Changes to a minibinder against a Caenorhabditis ubiquitin-like protein

The target was a ubiquitin-like domain-containing protein from Caenorhabditis, or possibly one domain of it. Its site comprised an exposed strand edge, a lysine-bearing helix and a nearby hydrophobic patch.

Target sequence: MPKKNVSFRDGVIIRVVKKHDLIIEFLVKETTKMEKVKSKFAEELGVDKSHLCFIYKDRFIAHDDTAQTLGLQHRDEITVLSLEQAEPGVYDLVGLD

Starting binder, 78 residues: SLEIFYFTYIFDGYLVILKIELDDGLLISVSVRLIKLGSGEEPINLQIDVDEEPVDDVDEKADEIKEIVNEIIEYLEQ

Folding the sequences together gives this model.
């Protein structure tokens, strides 16, 4: 169908994981803004996304990041932590953005 | 206003539950739950990223989404 440009072969499936809480698989396009992923995950978890920290390969995911800027590949995993669970120095790094 | 549509079907041993959300007729969310029948495994929660677009016929949109989901199920069966 011409109206739908998202197919499994045109996108990547990534796992967004908050251990002991919630796991969601996201099928995203390279251009998908990670803000959208963060918002949907927080919505499903029932919390404000400002209380969460999203990490990929030891980097914090910025609001302007996309699957492309992060180089996300199939079955890549994004770790979600509440800010209380992160090490103290992590709060300073999140605040610098 | 928000409208939520559910579609349920079986494919390749999976029970599939689609949740399609429209806001003022615009597609805003597609959520999928995959349940492997008879396995006792935890369901898979899948979110398909969609561009906001008008949806005139939600049944037709669901059929498009089923094609994507069925491809994913076949991938899982590798």

The binder's fourth strand and following loop paired with the backbone of target Glu25 and Leu27, while its helix lay against target Phe8 and Ile13. Every structure and binding outcome here was computed, not measured. Each mutant was made from the best binder so far, the baseline, and compared with it.

E71N/Y75M changed two helix residues that touched target Phe8, with Tyr75 also reaching target Arg75. Predicted affinity decreased. Asn71 made no lasting contact and Met75 lay against target His74, so uncovering Phe8 may have been the cost.

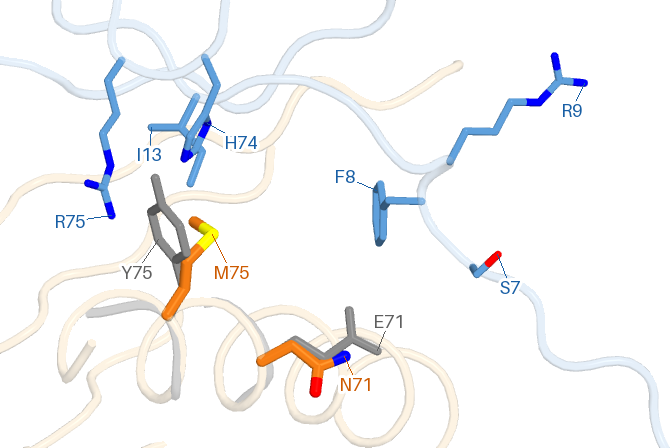
E71N/Y75M near target Phe8, His74 and Arg75, with old side chains gray, new ones orange and target residues blue. Dashes in these pictures mark polar contacts in a single prediction; the description keeps to bonds found in a majority of the models.

Y75K alone replaced the tyrosine resting on target Phe8 and Arg75. The mutant ranked about the same. The binder shifted and Lys75 still touched Phe8, suggesting that this contact did not require a ring.

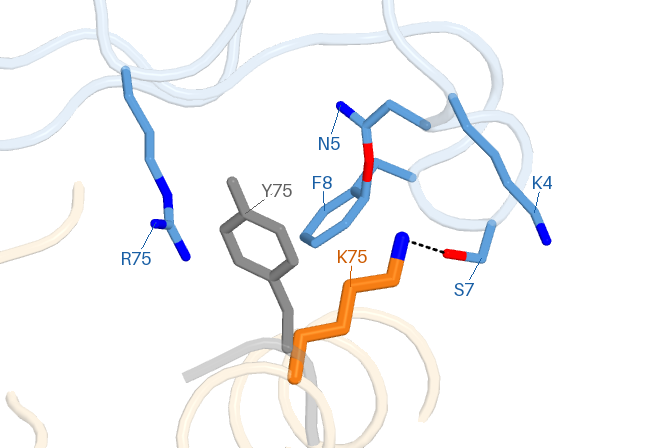
Y75K near target Phe8 and Arg75.

D49P/D56Q altered two loop residues. Asp56 had no stable contact, while Asp49 bonded to the target's Leu27 backbone, Thr32 and Lys36. The predicted loss was large. No reliable binding arrangement emerged. Proline lacks both a backbone NH and a charge, a plausible cause, although it was not tested alone.

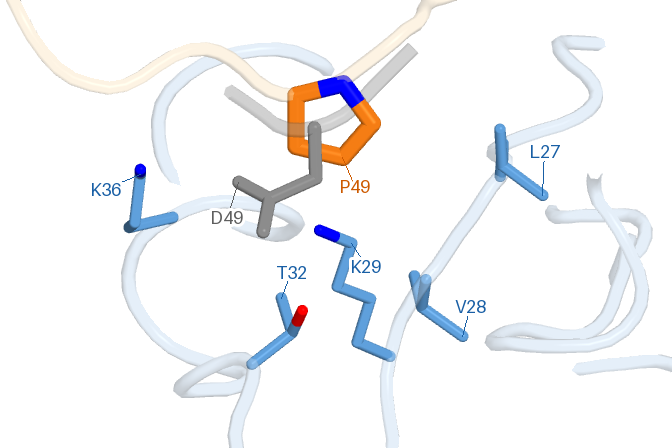
D49P near target Leu27, Thr32 and Lys36.

V50A shortened a loop residue whose backbone hydrogen-bonded to target Lys36. Predicted affinity was essentially unchanged. The binder moved and gained salt bridges elsewhere, but that bond survived, presumably because it needed no particular side chain.

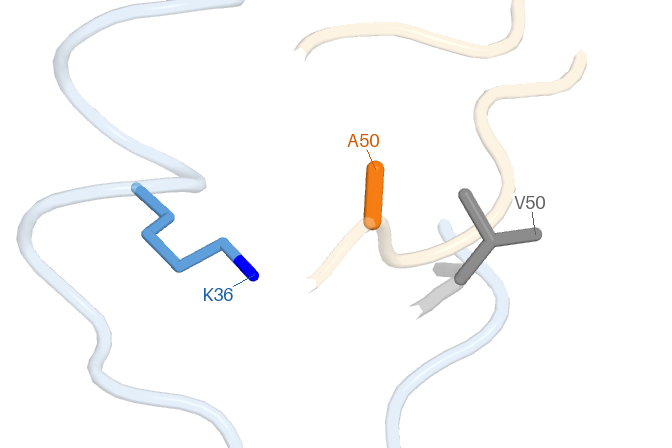
V50A beside target Lys36.

L76F enlarged a helix residue with no consistent target contact. It was predicted to strengthen binding and became the baseline. Phe76 reached target Ile13 and Arg75, its larger ring probably covering surface that leucine could not.

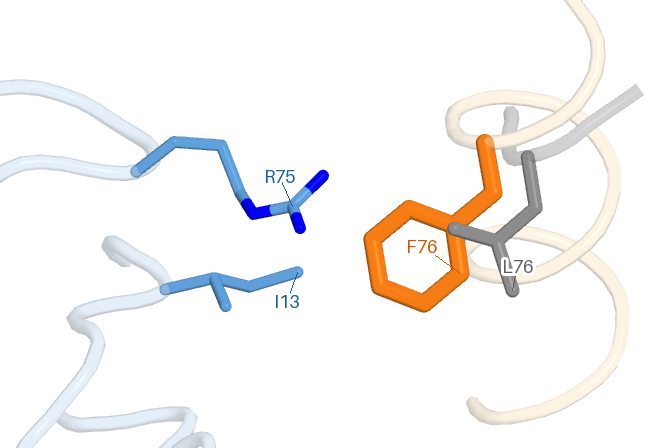
L76F near target Ile13 and Arg75.

Q47I/K61F replaced strand residue Gln47, which lay against target Phe26 and Lys40, and helix residue Lys61, which had no steady partner. The pair ranked better and was carried forward. Ile47 kept the backbone pairing and added target Ile24 and Glu44, while Phe61 only grazed target Asn5. A hydrophobic, strand-favoring isoleucine plausibly suited this spot, though neither change was isolated.

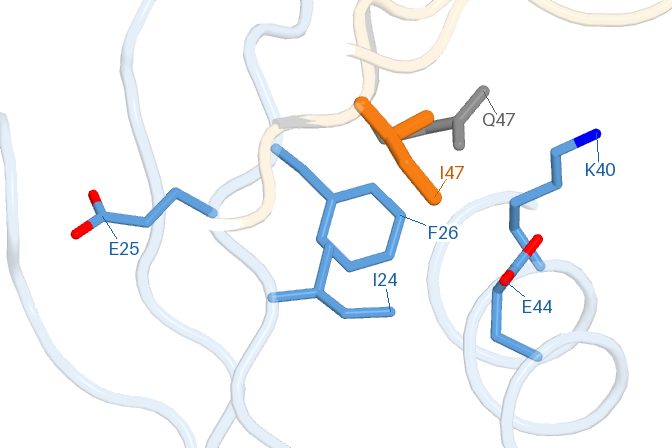
Q47I among target Ile24, Phe26, Lys40 and Glu44.

I72P changed a helix residue touching target Phe8 and Ile13. Predicted affinity fell sharply. Pro72 retained only Ile13, and binder Phe76 lost target Arg75, as might follow from proline distorting the helix.

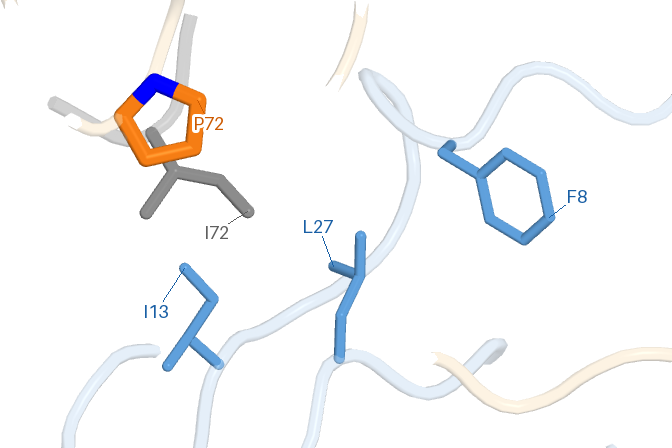
I72P near target Phe8, Ile13 and Leu27.

E53L/I68P replaced loop residue Glu53, which brushed target Lys4, and helix residue Ile68, which lightly touched target Val6, Phe8 and Leu27. The mutant ranked far worse. Leu53 had no stable partner and Pro68 met Phe8, but the binder shifted and its Glu71 left Phe8. Helix disruption was again a likely contributor.

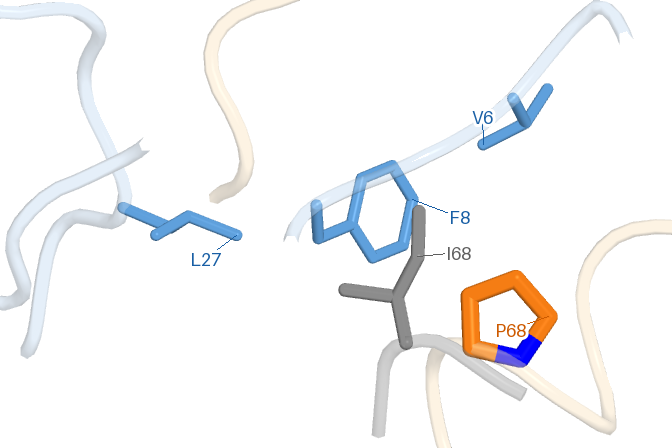
I68P near target Val6, Phe8 and Leu27.

I47F/D51H changed the isoleucine against target Ile24 and Phe26, and a loop aspartate salt-bridged to target Lys29 and Lys36. The result was a predicted loss. Phe47 kept the same partners, while His51 hydrogen-bonded to target Asn5 and Lys29. Losing the salt bridges may have mattered, as may the ring's bulk.

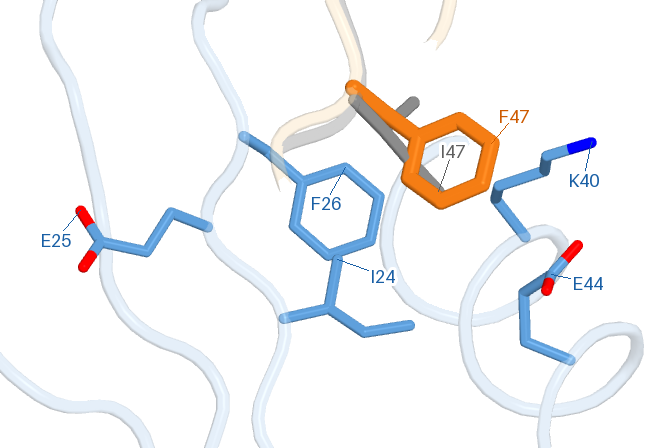
I47F among target Ile24, Phe26, Lys40 and Glu44.

S29R/I47Y replaced a third-strand serine hydrogen-bonded to target Lys40, along with Ile47, which also touched that lysine. It was predicted to weaken binding greatly. Arg29 formed salt bridges with target Glu43 and Glu44, and Tyr47 bonded to Glu44, but neither touched Lys40. The larger side chains perhaps fitted poorly despite their new bonds.

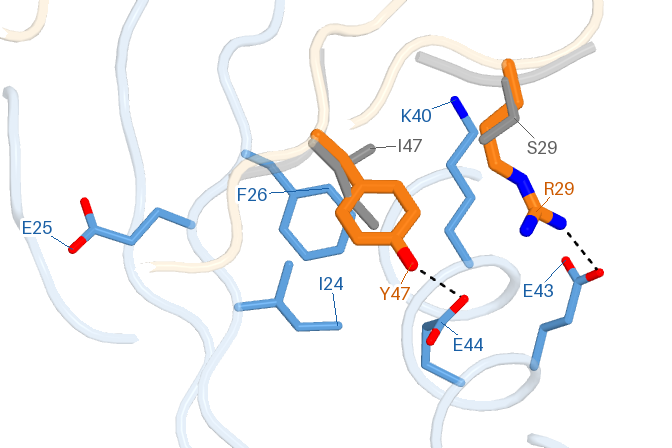
S29R/I47Y near target Lys40, Glu43 and Glu44.

L46K/I47M altered adjacent strand residues, Leu46 against target Glu25 and Ile47 against target Ile24 and Phe26. Predicted affinity decreased steeply. Lys46 gained a salt bridge to Glu25 and Met47 kept its partners. Elsewhere, binder Asp51 lost target Lys36 and binder Glu21 approached the like-charged target Glu43, which may have outweighed the new bridge.

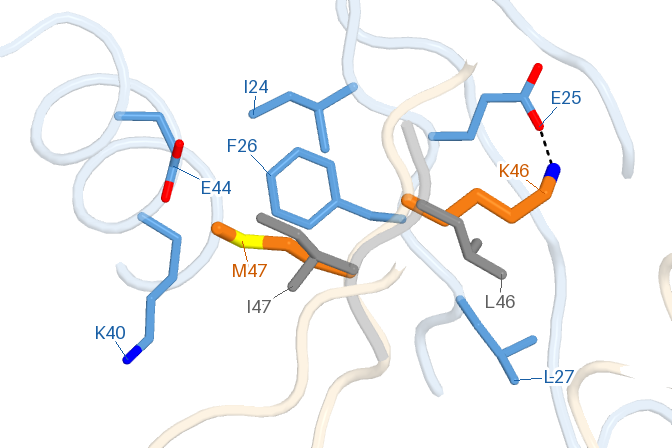
L46K/I47M near target Ile24, Glu25 and Phe26.

L46Y/Y75F replaced the leucine on target Glu25 and the tyrosine on target Phe8, His74 and Arg75. A large predicted loss followed. The binder shifted, with Tyr46 bonding to Glu25 and reaching target Ile13, and Phe75 keeping only Phe8. A ring at position 46 may have displaced the helix.

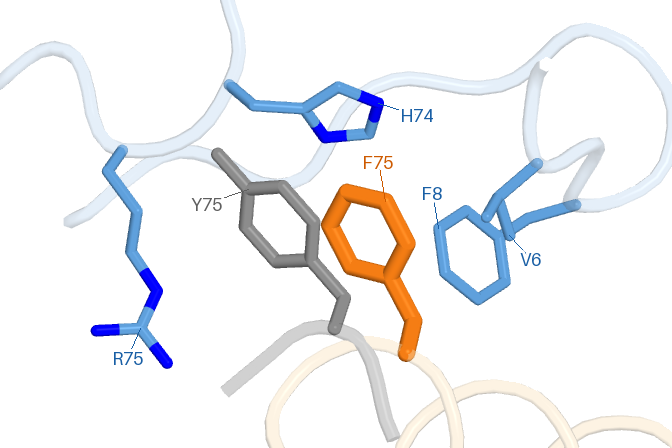
Y75F near target Val6, Phe8, His74 and Arg75.

E53Q/E71K removed two acids, Glu53 barely reaching target Lys4 and Glu71 resting on target Phe8. The mutant ranked worse. Gln53 held no contact, and Lys71 stayed on Phe8 but sat near target Arg9, suggesting charge repulsion.

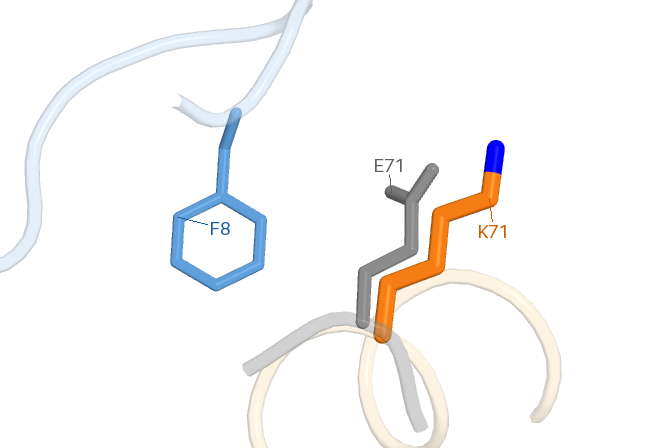
E71K beside target Phe8.

L15E/I72V changed a second-strand leucine without steady target contact and the isoleucine on target Phe8 and Ile13. Predicted affinity increased, and this mutant became the baseline. Glu15 found no partner and Val72 touched only Ile13, so the contacts did not explain the gain.

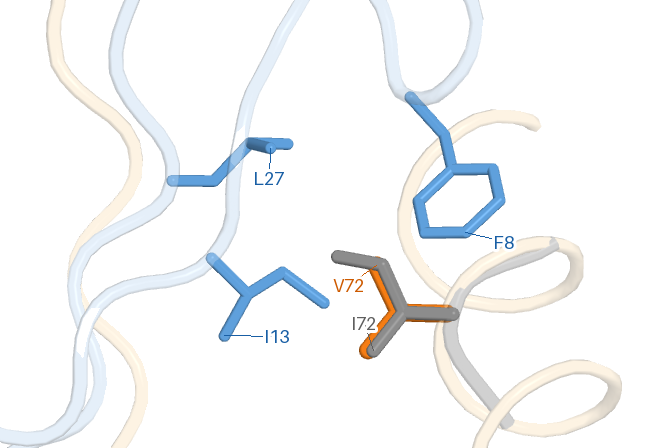
I72V near target Phe8, Ile13 and Leu27.

Y75F, now alone, removed the hydroxyl from the ring against target Phe8, His74 and Arg75. The ranking hardly moved. Phe75 kept those partners and added target Ile13. The hydroxyl seemed dispensable, which pointed toward L46Y in the earlier pair, although the baseline had differed.

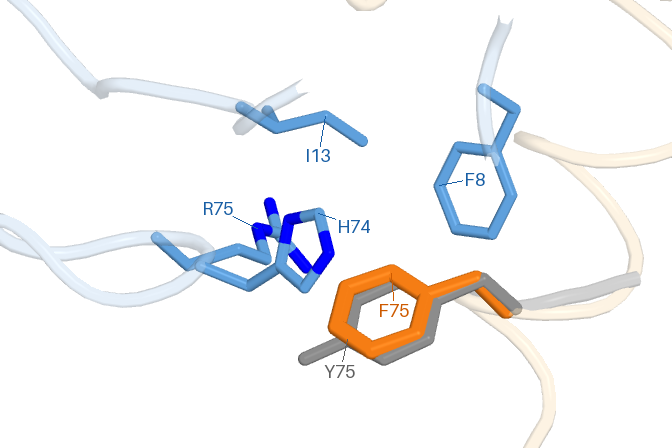
Y75F among target Phe8, Ile13, His74 and Arg75.

F61Q replaced the helix phenylalanine that skimmed target Asn5. There was no clear predicted gain or loss. Gln61 only brushed target Lys3 and Asn5, so the ring had probably contributed little to Q47I/K61F.

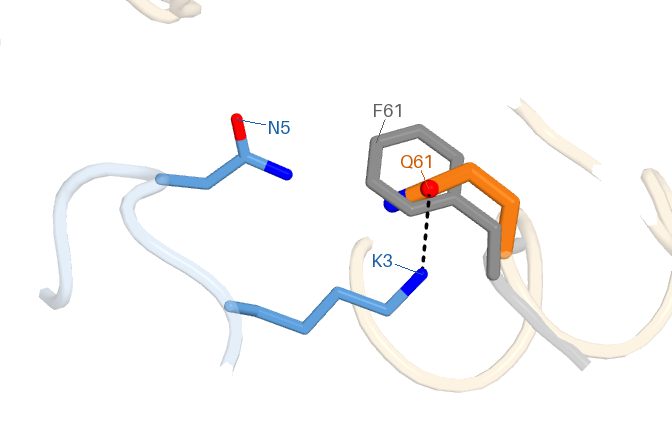
F61Q near target Lys3 and Asn5.

F76Y added a hydroxyl to the ring touching target Ile13 and Arg75. Predicted affinity stayed about level. Tyr76 kept Arg75 and exchanged Ile13 for a hydrogen bond to target Glu25, perhaps gaining little because both polar groups had to give up water.

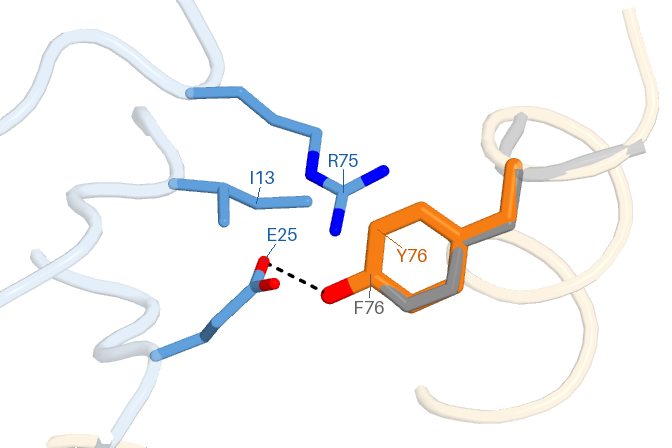
F76Y near target Ile13, Glu25 and Arg75.

I47F/D49S changed the isoleucine on target Ile24 and Phe26, and the aspartate bonded to target Leu27, Thr32 and Lys36. It was predicted to weaken binding. Phe47 kept its partners, and Ser49 preserved the backbone bond but lost Thr32 and Lys36. The missing carboxylate was a plausible cause, though I47F had now appeared in two poorer mutants.

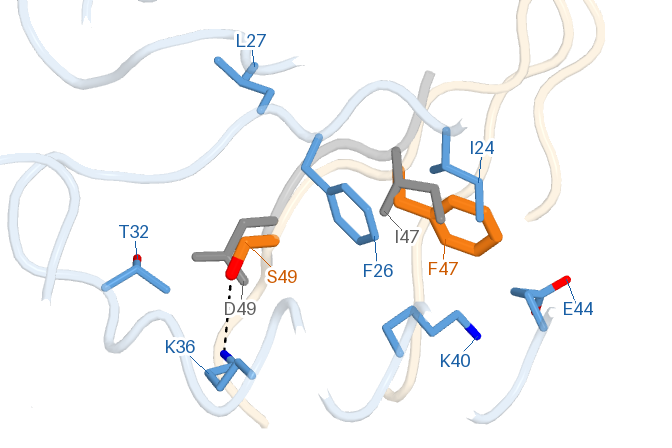
I47F/D49S near target Phe26, Thr32 and Lys36.

I47M/F76Y replaced the isoleucine among target Ile24, Phe26, Lys40 and Glu44, and the ring on target Ile13 and Arg75. It ranked about even with the baseline, which was retained. Met47 lost only Glu44, while Tyr76 added a bond to target Glu25. Methionine appeared tolerable, casting suspicion on L46K in the earlier pair.

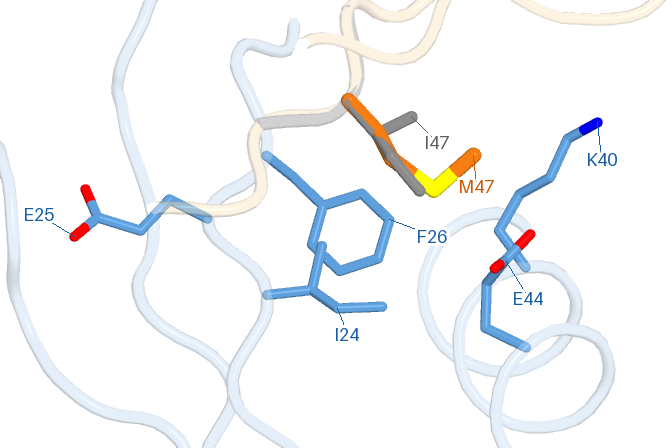
I47M among target Ile24, Phe26, Lys40 and Glu44.

The best design carried L15E/Q47I/K61F/I72V/L76F. It ranked far better than the start, with a confidently predicted interface.

Final sequence: SLEIFYFTYIFDGYEVILKIELDDGLLISVSVRLIKLGSGEEPINLIIDVDEEPVDDVDEFADEIKEIVNEVIEYFEQ

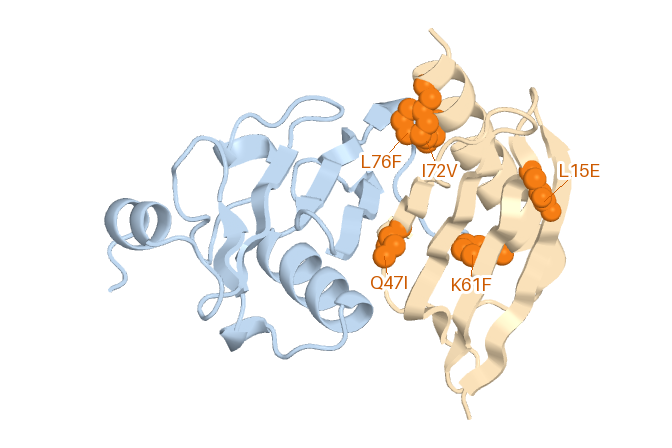
The final complex, with the target pale blue, the binder pale orange and side chains that differ from the start as orange spheres.

The predictions favored a binder that paired its backbone at positions 45, 47 and 49 with target Glu25 and Leu27. Binder position 47 suited a nonaromatic hydrophobic side chain, isoleucine or perhaps methionine, against target Ile24 and Phe26, with leucine kept at 46 and a small serine at 29 bonding to target Lys40. Aspartates at binder positions 49 and 51 complemented target Lys36 and Lys29. On the binder helix, the favored arrangement put valine at 72 and an aromatic ring at 76 near target Ile13, with Glu71 and a fairly tolerant position 75 covering target Phe8.

The predictions disfavored binders with proline in the helix or at 49, without the acids at 49, 51 or 71, with rings at 47, or with lysine or tyrosine at 46. Apart from I72P, those warnings came from paired changes. New salt bridges or hydrogen bonds were not enough to raise predicted affinity when existing contacts were given up.